User: The target is 8-oxo-dGTP diphosphatase from a Saprospiraceae bacterium, and the binder is a nanobody, numbered sequentially.

Target sequence: MKRIFVVAAMLLRNEQVLLARRGPAQSMPGQWEFPGGKVEAGEEPEAALARELLEELALRIGPPVFFAEVIHCYPAFELRLRAYLVREWEGEPVLHEHAALAWVPPAELLSYGLTAADVPLARKLITFRENPST

Starting nanobody: QVQLQESGGGSVQAGGSLRLSCVASGSISNIQIMDWYRQAPGKQRELVAGIYRDGETVYGDFVKGRFTISRDNAKNTVYLQMDSLKPEDTAVYYCAASKRVSGSFFTPYWGHGTQVTVSS

The two are predicted to dock like this:
């Protein structure tokens, strides 16, 4: 079975997280996702994350913090998806391949048509941000 | 700011057809994307179809050519023609509109949903 390693950023601002809508020409077109991409051979995961966010969104991210990892089996391949929290960056997002961006409160994430692999990450983020001692 | 009203849901036998409509009203300038989503009990919400202002469309993989999204800009209305319906299509169908607010950023608005029930 083919295995793919992907990193994704949960970019956090004002208690919201960034979602990006996949473009019409991409696989799973029109679905929303946490932005990121494939880790290349010989590349460290955090370096891959920085490279992908710069390429896709023109953002220079600050230090990412590991959040969670999921394994999702698609018919043709197994996806290893690692998510990082990112609270600081330089630049303003620019769309290259994605069709739209949105700032989303975690409680609303599951109302978006997320890719199947991102759903468990979203569920974890909902609990993570919504469980302060009140 | 944006109100969305779905209609056209109902019950139909497997193999039948339905046409859903969604009318947008309120502050509707800069709506660039209109979508249909669906959610069955106990399942995650999933994209059925989307249409961009330029007319380009996207479909969920499960649609397999059975549904067609279209829009009538004069009526601020989006449609979902659903043919060859299967019991697995039973769900609440939600209209959504994404309004451009700044540069690359969009704000979504959601309808209340319309029930589609397909009996075998």
């Amino acid at each position: 079975m083919k295995r793919i390693f992907v990193v994704a950023a949960m970019l956090l601002r004002n208690e919201q997280v960034l979602l990006a809508r996949r473009g019409p020409a991409q696989s799973m077109p029109g679905q929303w996702e946490f932005p990121g991409g494939k880790v290349e051979a010989g590349e460290e995961p955090e370096a891959a994350l920085a490279r992908e966010l710069l390429e896709e969104l023109a953002l220079r991210i600050g230090p990412p913090v590991f959040f969670a990892e999921v394994i999702h089996c698609y018919p043709a391949f197994e996806l290893r998806l690692r998510a990082y929290l990112v609270r600081e960056w330089e630049g303003e997002p620019v769309l290259h391949e994605h069709a739209a961006l949105a700032w989303v409160p975690p409680a609303e994430l599951l109302s978006y048509g997320l890719t199947a692999a991102d759903v468990p990450l979203a569920r974890k983020l909902i609990t993570f941000r919504e469980n302060p001692s009140t | 700011q944006v109100q969305l009203q779905e209609s056209g849901g109902g019950s139909v036998q497997a193999g039948g057809s339905l046409r859903l409509s969604c009318v947008a009203s309120g502050s509707i300038s800069n709506i660039q994307i209109m979508d249909w989503y669906r959610q069955a009990p106990g399942k995650q919400r999933e994209l059925v179809a989307g249409i961009y202002r330029d007319g380009e469309t996207v479909y969920g993989d499960f649609v397999k050519g059975r549904f067609t999204i279209s829009r009538d800009n004069a009526k601020n209305t989006v449609y979902l023609q659903m043919d060859s319906l299967k019991p697995e299509d039973t769900a609440v169908y939600y209209c959504a509109a994404s309004k451009r607010v700044s540069g690359s950023f969009f704000t979504p608005y959601w309808g209340h949903g319309t029930q589609v029930t397909v009996s075998s």

Every structure and binding outcome here comes from prediction, and none from measurement.

For the first step, give a verdict on Phe105Leu: is predicted binding tighter, looser or the same?

Expert: Much looser. In the binder's CDR3, Phe105 rests against the target's Leu18, Pro93, Leu101, Ala102 and Trp103. Leucine keeps only Trp103, so it seems to fit this hydrophobic patch poorly. The starting design remains the running best.

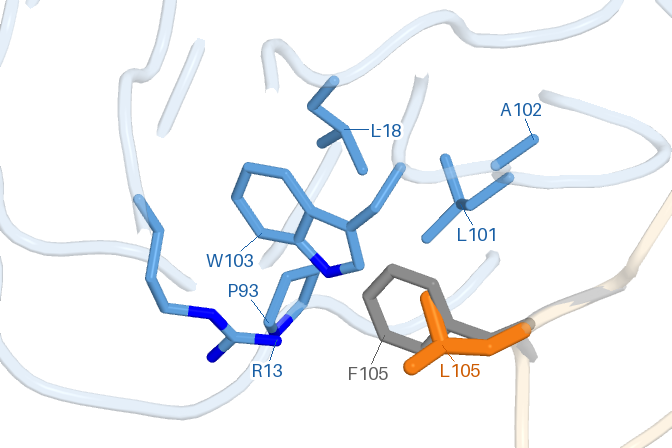
Phe105Leu near the target's Leu18, Leu101 and Trp103, with the old side chain gray, the new one orange and target residues blue. The close-ups each come from a single predicted structure, whose polar contacts are dashed; only those that persist from model to model count as bonds in the text.

User: Is Glu56Trp predicted to harm or help the complex?

Expert: Harm it. Glu56, in CDR2, lies against the target's Pro24. Tryptophan finds no lasting contact, and the binder's Tyr52 loses its hydrogen bond to the target's Arg21. The large ring may be hard to accommodate, and Glu56 stays.

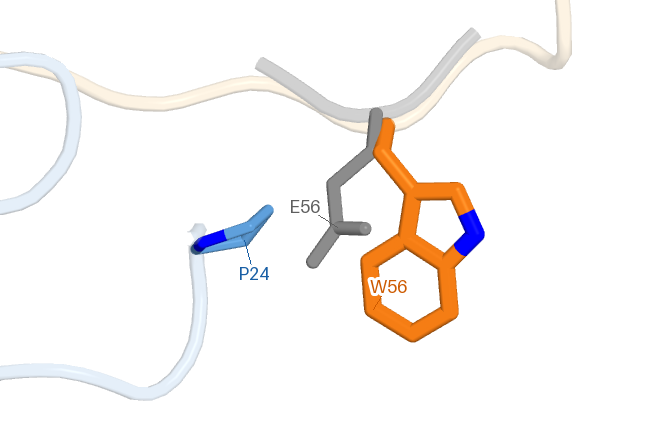
Glu56Trp beside the target's Pro24.

User: Does Ser104Gly make the binder stick better in the predictions?

Expert: Yes, and it becomes the running best. Ser104, in CDR3, touches the target's Leu95 and Leu101 and forms a backbone-to-backbone hydrogen bond with Leu101. Glycine keeps only that bond. Fewer contacts don't explain a gain, though a polar hydroxyl may be a poor neighbor for leucines.

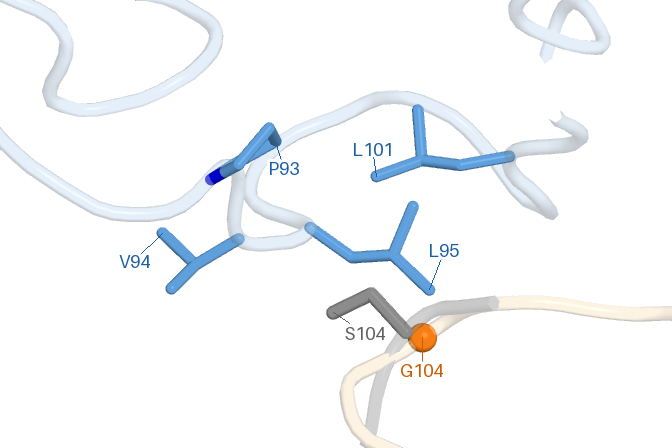
Ser104Gly with the target's Pro93, Val94, Leu95 and Leu101.

User: With Gly104 in place, is Glu56Gly modelled as tighter, looser or the same?

Expert: Much looser, so it is dropped. Without a side chain, position 56 loses its hold on the target's Pro24. Glycine might also make CDR2 too flexible.

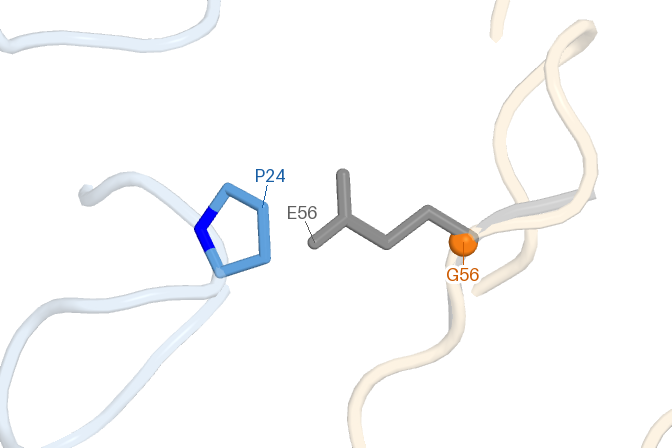
Glu56Gly next to the target's Pro24.

User: Should Tyr52Ala be expected to hurt or help?

Expert: Hurt. Tyr52, in CDR2, hydrogen-bonds to the target's Arg21 and leans on its Pro24 and Ala99. Alanine sustains none of these contacts and probably leaves too little bulk. The running best keeps tyrosine.

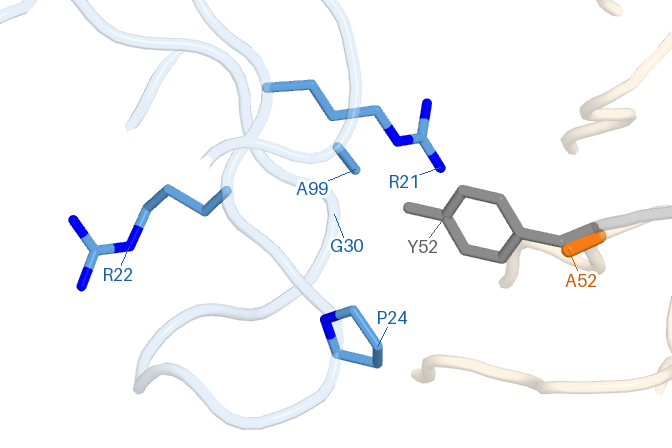
Tyr52Ala among the target's Arg21, Pro24 and Ala99.

User: Does Phe106Leu improve predicted binding?

Expert: No, it makes it far worse and is set aside. Both residues at this CDR3 position touch the target's Ala100 and pair with the backbone of its Leu101. The binder's Tyr52 loses its bond to Arg21, but the contacts hardly account for so large a drop.

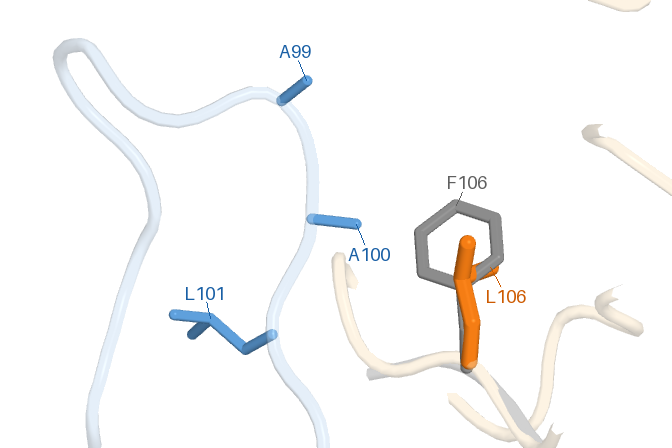
Phe106Leu alongside the target's Ala99, Ala100 and Leu101.

User: What is the computed verdict on Phe105Ile: tighter, looser or the same?

Expert: Tighter, and Ile105 joins Gly104 in the running best. Isoleucine keeps the target's Leu101 and Trp103 while giving up Leu18, Pro93 and Ala102. Its branch close to the backbone may suit the strand-like pairing with the target here. Leucine, its isomer, fared much worse, so shape seems to matter, although leucine was tried with Ser104 next door.

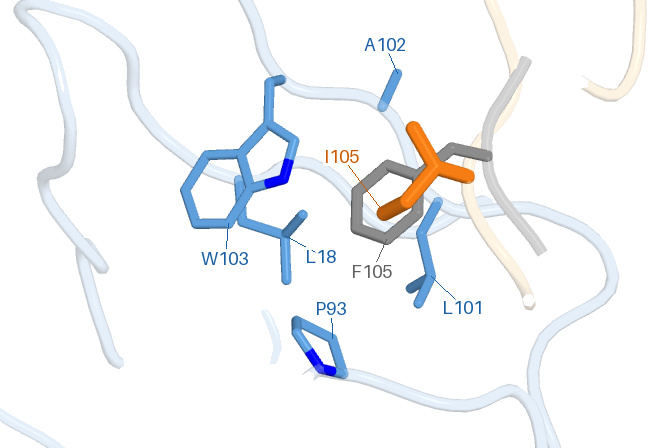
Phe105Ile with the target's Leu18, Pro93, Leu101, Ala102 and Trp103.

User: Is Pro108Val harmful or helpful in the modelled complex?

Expert: Helpful. Pro108, in CDR3, touches the target's Tyr112. Valine keeps that contact and also reaches the target's Trp32, plausibly burying more nonpolar surface against the two rings. The running best now carries Gly104, Ile105 and Val108.

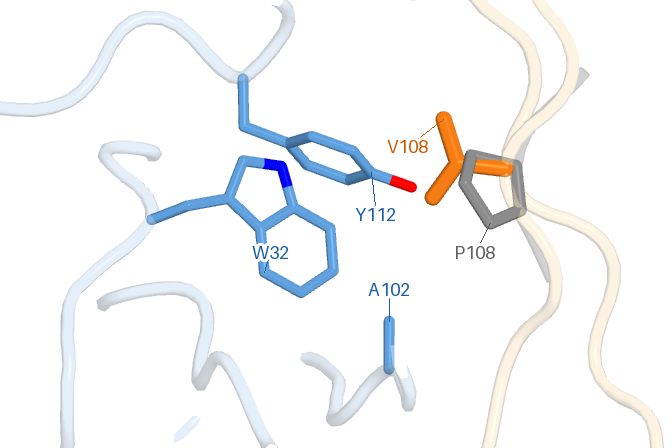
Pro108Val near the target's Trp32, Ala102 and Tyr112.

User: Is Gly104Val expected to make the binder stick better?

Expert: No, binding stays roughly where it was, and glycine is kept. Valine preserves the backbone bond to the target's Leu101 and adds contacts with Pro93, Val94, Leu95 and Leu101. There seems to be room for a small nonpolar side chain, but filling it brings no clear gain.

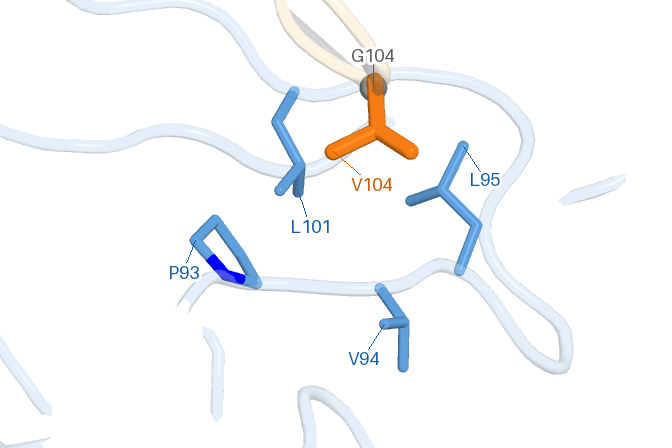
Gly104Val beside the target's Pro93, Val94, Leu95 and Leu101.

User: Give a verdict on Asp35Arg: tighter, looser or the same in the predictions?

Expert: Far looser, so Asp35 stays. This CDR1 aspartate forms a salt bridge with the target's Arg21. With arginine, the binder has no reliably predicted placement on the target. The mutation probably trades attraction for repulsion between two positive charges.

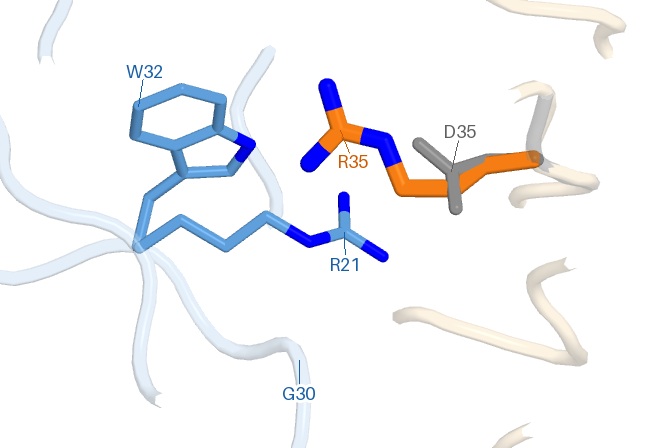
Asp35Arg, laid onto the earlier design's pose, with the target's Arg21, Gly30 and Trp32.

User: Is Asp35Met predicted to be harmful or helpful?

Expert: Very harmful, and it too is dropped. Again the position of the binder becomes uncertain. Methionine is neutral, so repulsion cannot explain both results. The likelier common cause is losing the short acidic partner for the target's Arg21.

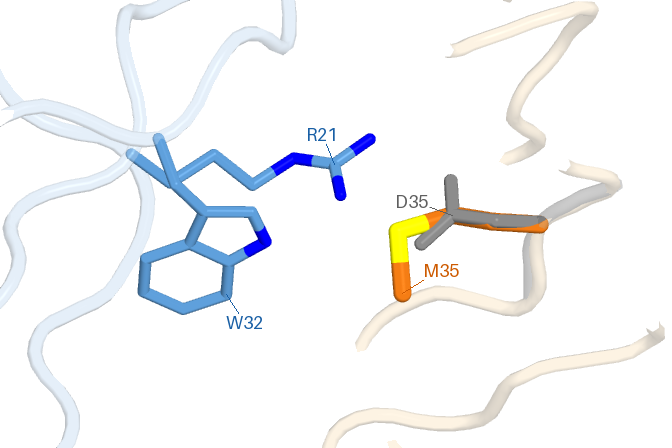
Asp35Met, overlaid on the earlier design's pose, near the target's Arg21 and Trp32.

User: Does Tyr52Leu strengthen modelled binding?

Expert: No, it is about the same, and Tyr52 stays. Leucine holds none of tyrosine's contacts with the target's Arg21, Pro24 and Ala99, so these appear dispensable in this design. Alanine lost them too and did worse, though before the mutations at 105 and 108. Leucine's bulk may support the binder's own loop, but the contacts don't settle it.

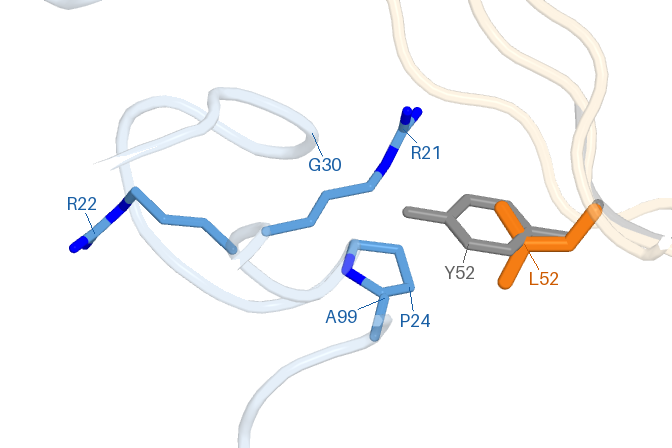
Tyr52Leu with the target's Arg21, Pro24 and Ala99.

User: Does Phe106Val come out tighter, looser or the same in the predictions?

Expert: About the same, so the running best is unchanged. Valine keeps the contact with the target's Ala100 and the backbone bond to Leu101, while the binder's Tyr52 loses its bond to Arg21. Leucine showed the same pattern and fared far worse, so that lost bond cannot by itself explain the earlier drop. Valine may suit an extended backbone better, or the newer Ile105 and Val108 may make the position more tolerant.

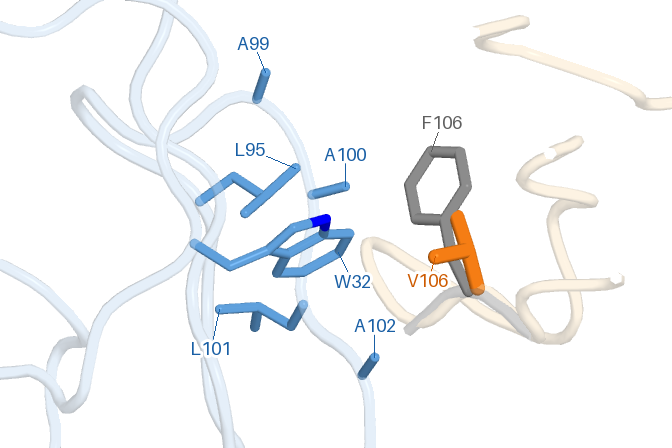
Phe106Val near the target's Trp32, Ala100 and Leu101.

User: Would Val108Lys be expected to harm or help the complex?

Expert: Harm it, so valine stays. Lysine still touches the target's Tyr112 and gains a hydrogen bond to its backbone. However, it loses Trp32 and brings a positive charge close to the target's Arg21, and the binder's Trp110 loses contact with Tyr112. Repulsion and poorer packing probably outweigh the new bond.

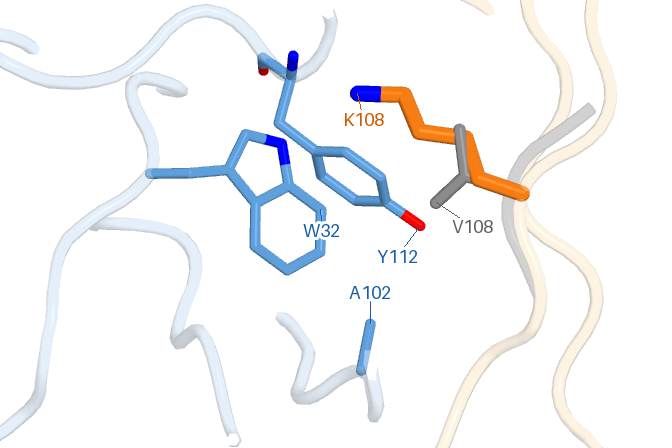
Val108Lys beside the target's Trp32, Ala102 and Tyr112.

User: Does Glu56Val give better predicted binding?

Expert: No, it is roughly level, and Glu56 is retained. Valine still rests on the target's Pro24, although the binder's Tyr52 loses its bond to Arg21. Tryptophan and glycine both lost Pro24 and did worse, which suggests that this contact matters more than the negative charge.

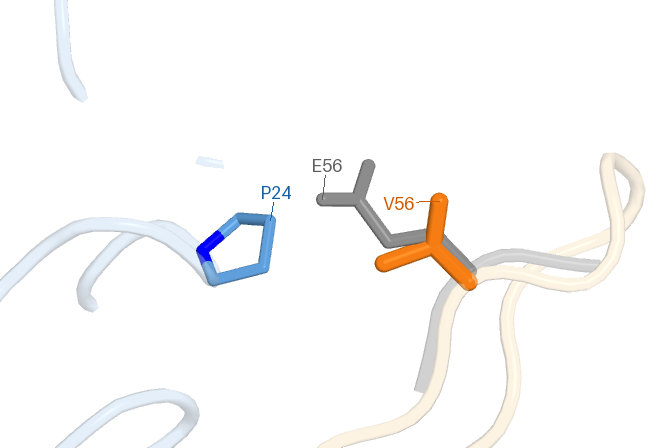
Glu56Val against the target's Pro24.

User: And the computed verdict on Ser98Met: tighter, looser or the same?

Expert: The same, or close to it, so it is not carried forward. Ser98, in CDR3, only grazes the target's Trp32, whereas methionine lies against both Trp32 and Arg21. The contacts don't show why this brings no benefit, though restraining a long, flexible side chain may offset the extra packing.

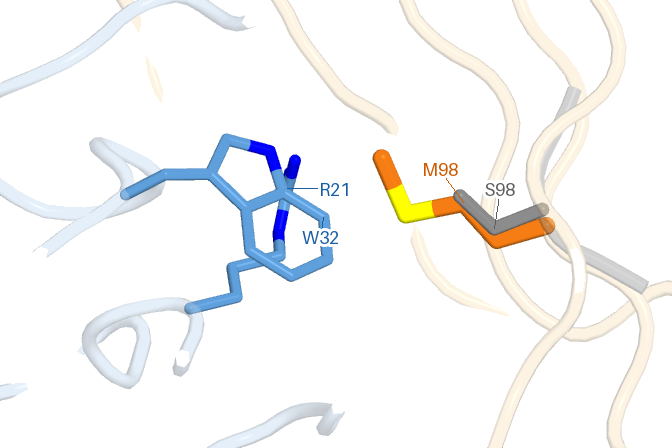
Ser98Met with the target's Arg21 and Trp32.

User: Which design is best overall, and what does this target want from a binder?

Expert: The best carries Ser104Gly + Phe105Ile + Pro108Val. It is predicted to bind far better than the starting nanobody, with a confidently modelled interface.

Final sequence: QVQLQESGGGSVQAGGSLRLSCVASGSISNIQIMDWYRQAPGKQRELVAGIYRDGETVYGDFVKGRFTISRDNAKNTVYLQMDSLKPEDTAVYYCAASKRVSGGIFTVYWGHGTQVTVSS

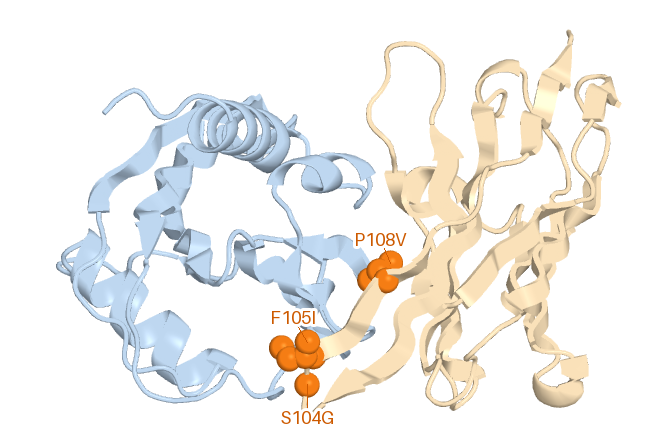
The whole final complex, with the target pale blue, the binder pale orange and side chains that differ from the start as orange spheres.

Above all, the predictions favor keeping the binder's Asp35 opposite the target's Arg21. In CDR3, they favor backbone pairing from positions 104 and 106 to the target's Leu101, with glycine or valine at 104 and phenylalanine or valine at 106. Isoleucine suits 105, against the target's Leu101 and Trp103, and valine suits 108, against its Trp32 and Tyr112.

In CDR2, they favor a medium-sized side chain at 56 that reaches the target's Pro24, and some bulk, tyrosine or leucine, at 52. The binder's Ile33 and Val58 and its framework residues Tyr37, Gln44, Arg45, Leu47 and Trp110 also contact the target, but these steps leave their preferences untested.

The predictions argue against replacing Asp35, placing positive charge near the target's Arg21, and using glycine or tryptophan at 56 or alanine at 52. Leucine at 105 or 106 also fares badly in the designs where it is tried. Extra contacts alone, as at 98 and 104, do not ensure better predicted binding.